# Fitting a nanobody to a glutaredoxin domain-containing protein

A tryptophan projects from a helix of the target, a glutaredoxin domain-containing protein from the bacterial division WOR-3, and a nanobody gathers around it. All structures and binding outcomes here come from computation, not measurement.

Target sequence: MTAEKVALVFQIFAKENCPTCRKAQDVLSRLGVPAQVRYVDGPRATPENVAALAWHDWVDKMPLVLVTEETGANGPAGQTEKVIQRWDGSSIADRWFTVVRDWVSTHEVPGSDSPPPASA

Starting nanobody: EVQLVESGGGLVQPGGSLRLSCAASGRTSSIIRHGWFRQAPGKGRELVASILVSTGRMYYPDSVEGRFTISRDNAKRMVYLQMNSLRAEDTAVYYCAAKLRLSPSEDYTYWGQGTQVTVSS

Numbering is sequential along each chain, with no antibody scheme. The tryptophan is target W55, surrounded by nanobody R33, F37, L47, S50, A97 and K99. The nanobody's CDR3 loop also runs along the target strand from V83 to R86. Each step makes replacements in the working design, the best nanobody so far, and is compared with it.

## The helix face and the strand edge

Would I32F/Y59N help or hurt the predicted interaction? Hurt, badly. In CDR1, I32 only grazes target D57, while Y59 in CDR2 lies against target A51 and A54. Asparagine offers these small nonpolar residues less cover, but the variant has no reliable pose, so neither replacement can be singled out.

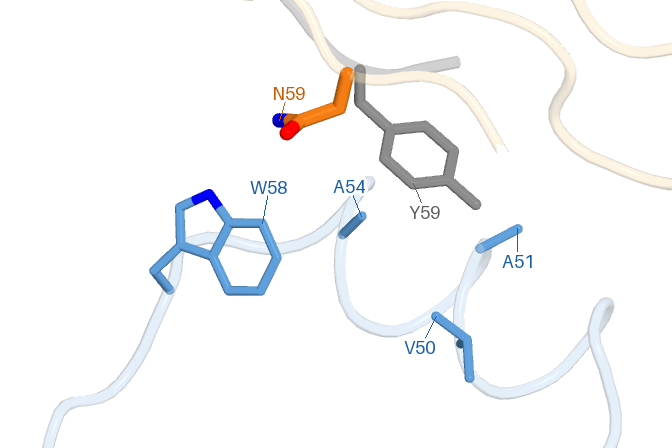
Y59N near target V50, A51, A54 and W58, with the old side chain gray, the new one orange and the target's residues blue. Here and below, any dashes link polar atoms that lie close in one sampled model; the text follows the consensus of the predictions, so the two can differ.

Is it true that L52S/P104D/Y108D lowers predicted binding? No, it raises it, and all three replacements enter the working design. Positions 52 in CDR2 and 104 in CDR3 give up faint contacts. Position 108 leaves target Q79 but stays against target K82, whose positive charge may suit aspartate. Framework R45 gains a hydrogen bond to target Q79, while T109 loses its backbone bond to target E81.

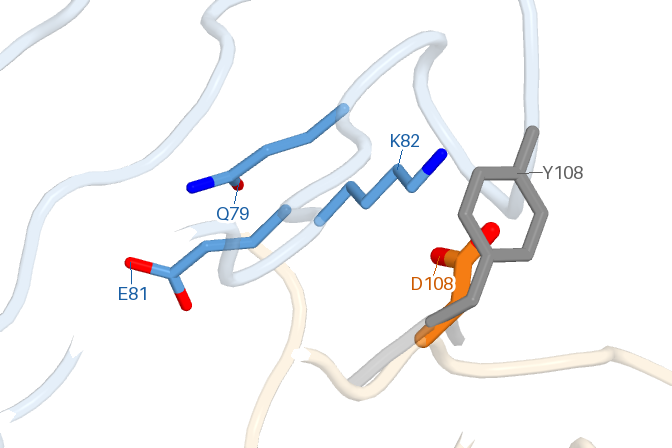
Y108D near target Q79, E81 and K82.

Would S50P/D104G make a stronger or weaker candidate in the model? Neither, it seems, and the working design stays. Proline keeps the CDR2 contact with target W55 and adds target A54, while position 104 still has no steady partner. Nanobody R33 and S105 gain hydrogen bonds, but T109 loses its hold on W55, so gains and losses may cancel.

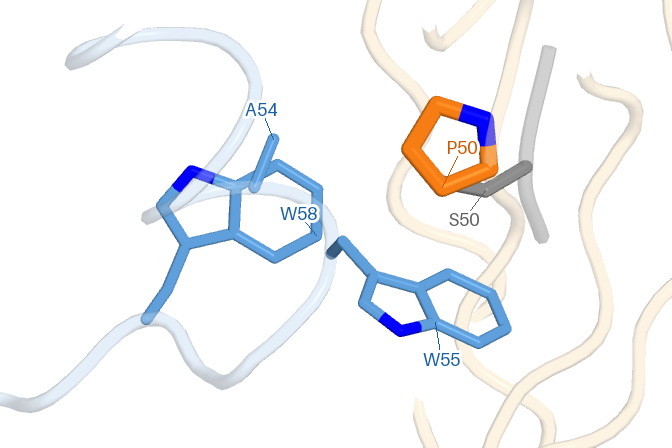
S50P near target A54, W55 and W58.

How does Y59D rate for predicted binding? Harmful, most likely. Aspartate still reaches target A54 but loses A51, and nanobody R45 loses its bond to target Q79. A short, charged side chain probably covers this nonpolar helix face less well than a ring does.

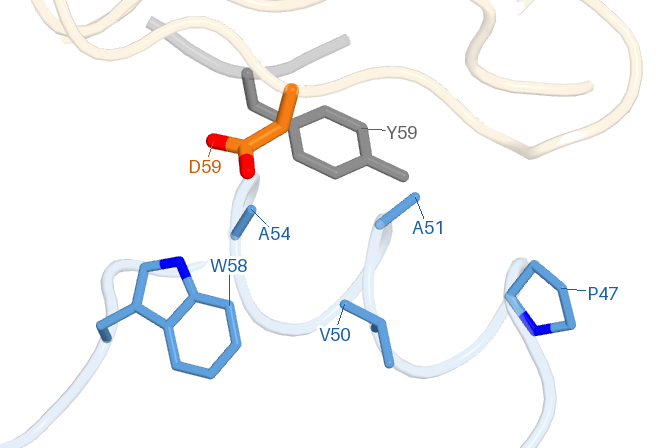
Y59D near target V50, A51, A54 and W58.

## CDR3 and the neighboring loops

Would D104G/D107H/T109I help or hurt in the model? Hurt, by a wide margin. Histidine keeps the backbone pairing with target V83 but loses the salt bridge to target R86. Isoleucine still touches target W55 and pairs with the backbone of target E81, but lacks the hydroxyl with which threonine can bond to W55. Position 104 remains free of steady contact, and the blame cannot be apportioned.

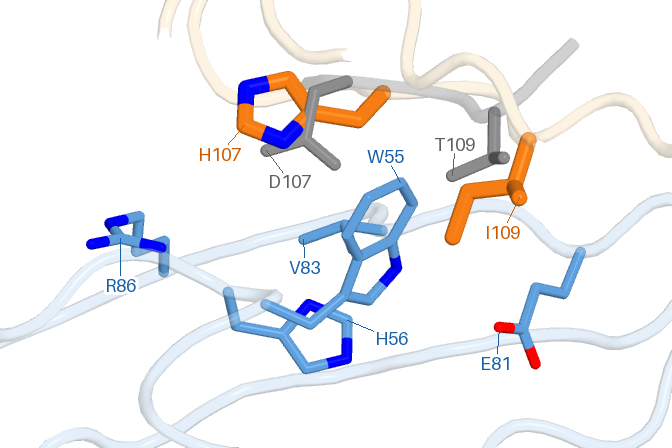
D107H/T109I near target W55, E81, V83 and R86.

Is it true that H34F/G35L/E106P leaves the nanobody binding less well in the prediction? Yes, far less well, with no dependable pose. H34 and G35 in CDR1 only brush target W55, and E106 rests against target I84. Leucine may crowd the space glycine leaves, or proline may distort CDR3 beside the strand.

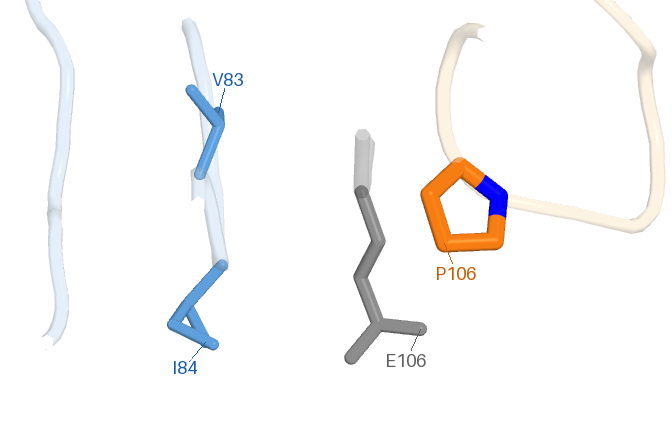
E106P near target V83 and I84.

Would I32V/Y59E/S105G be a stronger or weaker predicted binder? Much weaker, it seems. Valine has no steady target contact. Glutamate hydrogen-bonds to target W58 but, like aspartate, loses target A51. Glycine gives up serine's contact with target Q85 and only skims the strand, and nanobody D107 loses its salt bridge. Both parts of the interface may suffer.

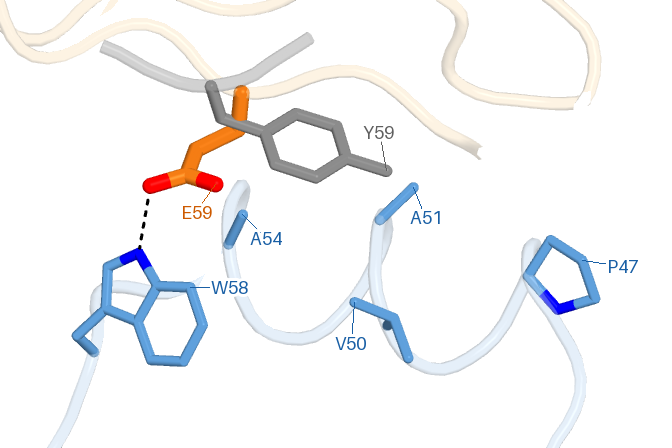
Y59E near target A51, A54 and W58.

How does A97M/D104E rate in the model? Harmful, most likely. Methionine touches target W55 as alanine does, and glutamate merely grazes target R86. Nanobody T109 loses W55, so crowding is possible, although the same loss accompanies S50P/D104G without a penalty.

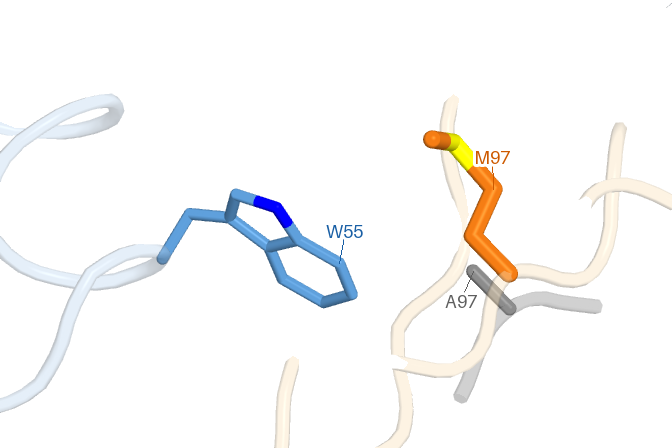
A97M beside target W55.

Would I32L help or hurt predicted binding? Help, and it joins the working design. Isoleucine's faint contact with target D57 disappears, and leucine finds no steady partner. Nanobody R101 no longer sits near the like-charged target R86, while R45 loses its bond to target Q79. These contacts do not clearly explain the gain.

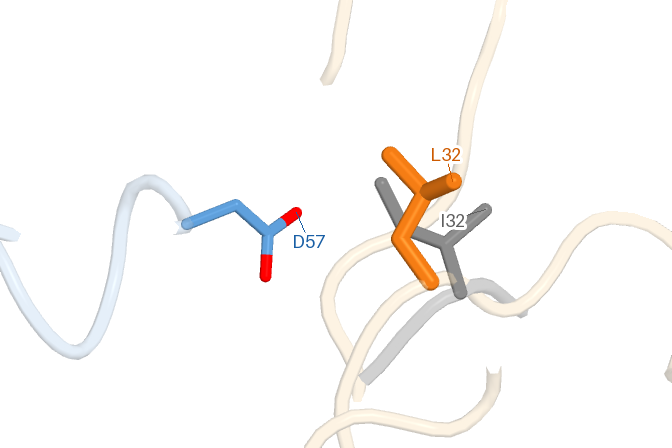
I32L near target D57.

Is it true that A97G/L102Q/S105G reduces predicted binding? Yes, sharply. The glycines retain only traces of the contacts with target W55 and the strand, and position 102 loses its light touch on target K82. A new salt bridge from nanobody E106 to K82 does not compensate. Removing side chains may leave gaps and loosen CDR3.

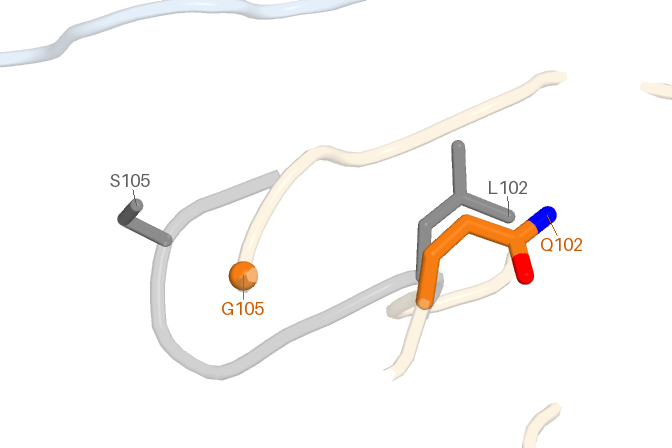
S105G/L102Q, with the old binder laid onto the new pose and no target residue close enough to be drawn.

## Along the strand

Would D108L make a stronger or weaker candidate in the model? Weaker, it seems. Leucine still lies against target K82 but cannot complement its charge, and nanobody R101 is again close to target R86. Electrostatics may therefore matter more here than nonpolar bulk.

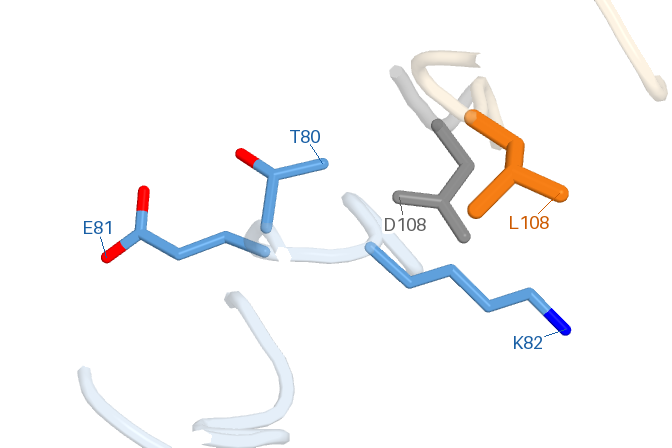
D108L near target T80, E81 and K82.

How does G35T/E106D/D108E rate for predicted binding? Very harmful, most likely, and the model finds no trustworthy pose. The acids that face target I84 and K82 keep their charge but change length, while position 35, near target W55, gains a branched side chain. Any of these could spoil the fit.

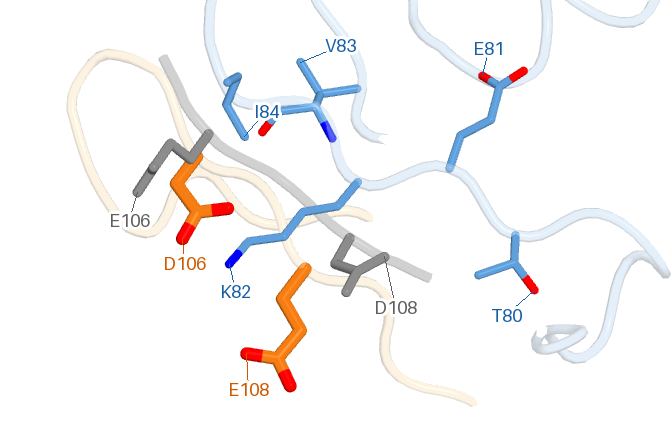
E106D/D108E near target K82, V83 and I84.

Would E106F help or hurt the modelled interaction? Hurt, greatly. Phenylalanine touches target I84 just as glutamate does, so the contacts leave the loss unexplained. Glutamate's charge and reach together may suit a strand flanked by target K82 and R86.

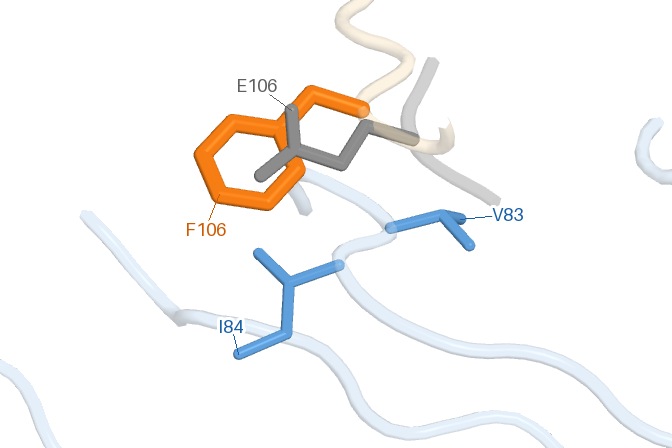
E106F near target V83 and I84.

Is it true that S105T/D107S weakens predicted binding? No, it strengthens it, and both enter the working design. Threonine keeps the contact with target Q85 and adds a hydrogen bond to the backbone of target I84. Serine preserves the backbone pairing with target V83 while giving up the salt bridge to R86, which is evidently dispensable in this combination. Nanobody K99 also gains bonds to the backbone of target W55 and H56. The pair may seat CDR3 better, as threonine favors extended backbones.

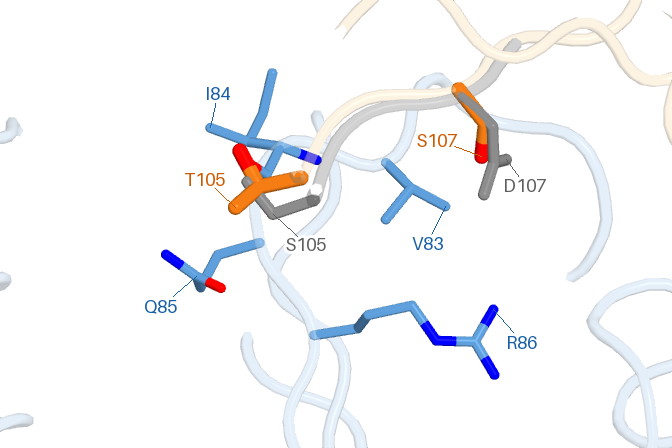
S105T/D107S near target V83, I84, Q85 and R86.

## Around the tryptophans

Would G35L/R57K be a stronger or weaker predicted binder? Far weaker, it seems, and without a reliable pose. Nanobody R57, in CDR2, lies against target W58, and lysine retains its charge. Suspicion falls on position 35, since every variant enlarging it loses its pose, though none changes it alone.

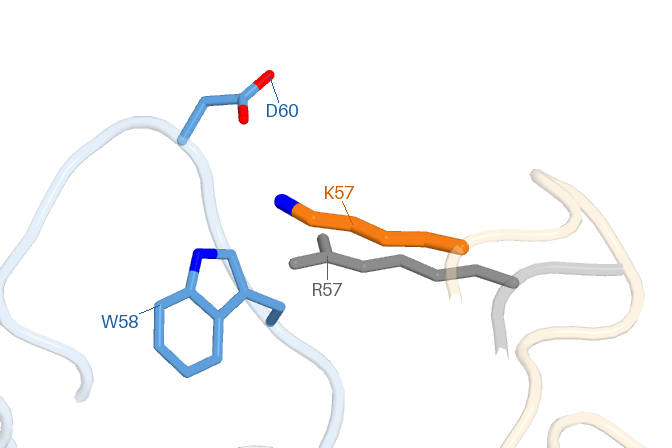
R57K near target W58 and D60.

How does R33G/Y59W/T105F rate in the model? Harmful, most likely. Glycine removes arginine's salt bridge to target D57, its bond to the backbone of target A54 and most of its contact with target W55. Phenylalanine keeps target Q85 but loses the bond to I84. The new tryptophan spreads over target V50, A51, A54 and W58, yet any benefit from that is outweighed.

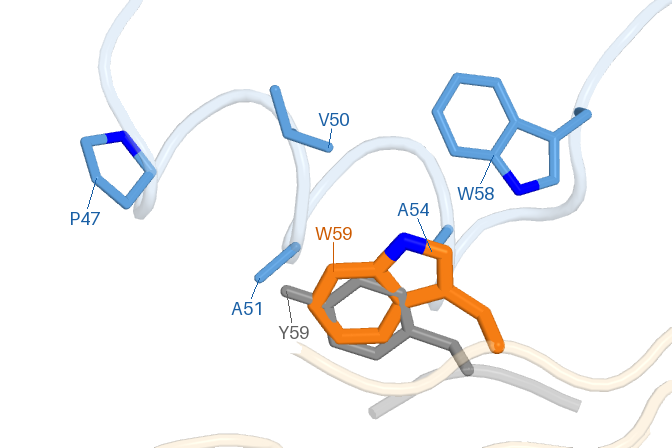
Y59W near target V50, A51, A54 and W58.

Would A98W/K99I help or hurt predicted binding? Hurt, severely. Alanine only brushes target W55, and tryptophan finds no steady contact. Lysine touches W55, bonds to the backbone there and at target H56, and forms a salt bridge with target D57. Isoleucine instead meets target V50, A51 and A54 in a shifted pose, where nanobody R33 also loses D57. Lost polar anchoring or added bulk could be responsible.

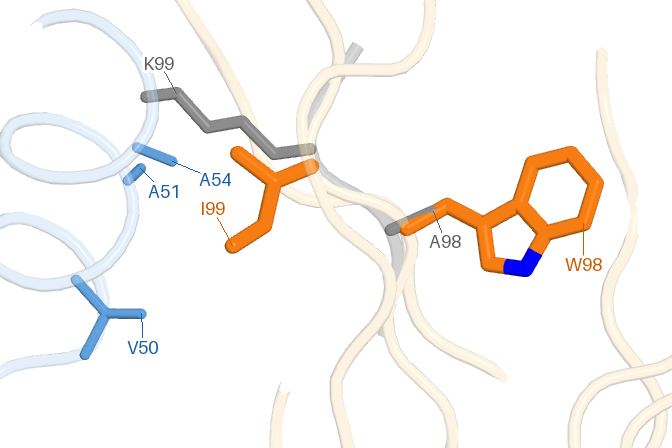
K99I/A98W near target V50, A51 and A54, with the old binder laid onto the new pose.

Is it true that R57Q costs predicted binding? No, it binds about as well in the model, and the working design stays. Glutamine rests against target W58 as arginine does, suggesting that this contact needs no positive charge.

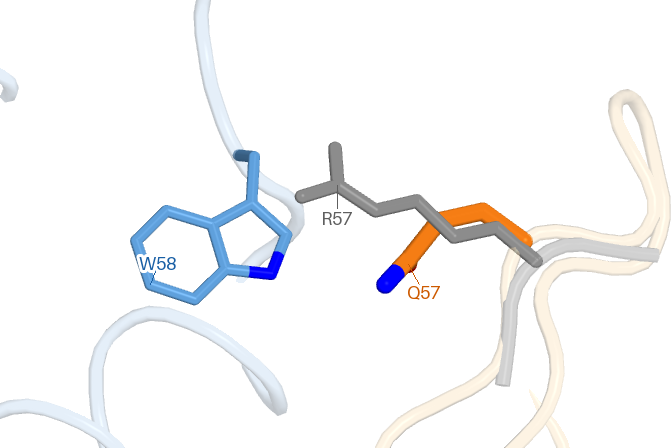
R57Q beside target W58.

## What this target wants

The best design carries I32L/L52S/P104D/S105T/D107S/Y108D. It has a confidently modelled interface and is predicted to bind far better than the starting nanobody.

Final nanobody: EVQLVESGGGLVQPGGSLRLSCAASGRTSSILRHGWFRQAPGKGRELVASISVSTGRMYYPDSVEGRFTISRDNAKRMVYLQMNSLRAEDTAVYYCAAKLRLSDTESDTYWGQGTQVTVSS

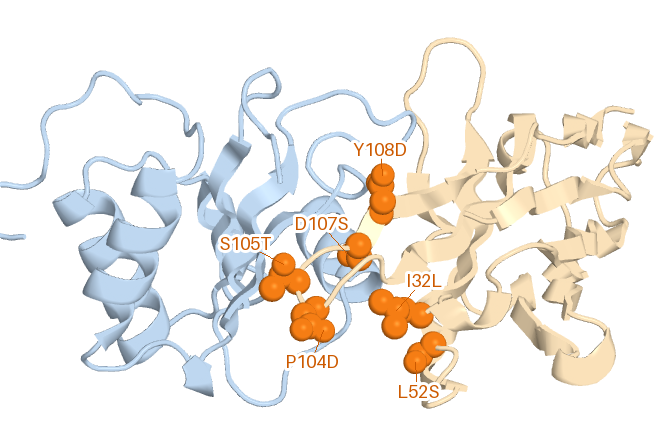
The whole final complex, with the target pale blue, the binder pale orange and side chains that differ from the start as orange spheres.

The predictions favor enclosing target W55 with nanobody F37, L47, S50, a small A97 and a hydrogen-bonding T109. Long, positive side chains at 33 and 99 touch the same tryptophan while reaching nearby backbone and target D57. Tyrosine at 59 covers target A51 and A54, whereas position 57 accepts a neutral side chain against target W58.

Along the target strand, the predictions favor threonine at 105 together with serine at 107, preserved backbone pairing with target V83, glutamate at 106 and aspartate at 108 beside target K82. Leucine is preferred at 32, for reasons that remain unclear.

The clearest things to avoid are aspartate at 59, phenylalanine at 106 and leucine at 108, each of which lowers predicted binding on its own. Enlarging G35, placing glycine at 105 and replacing R33 or K99 also look unfavorable, although that evidence comes only from combined replacements.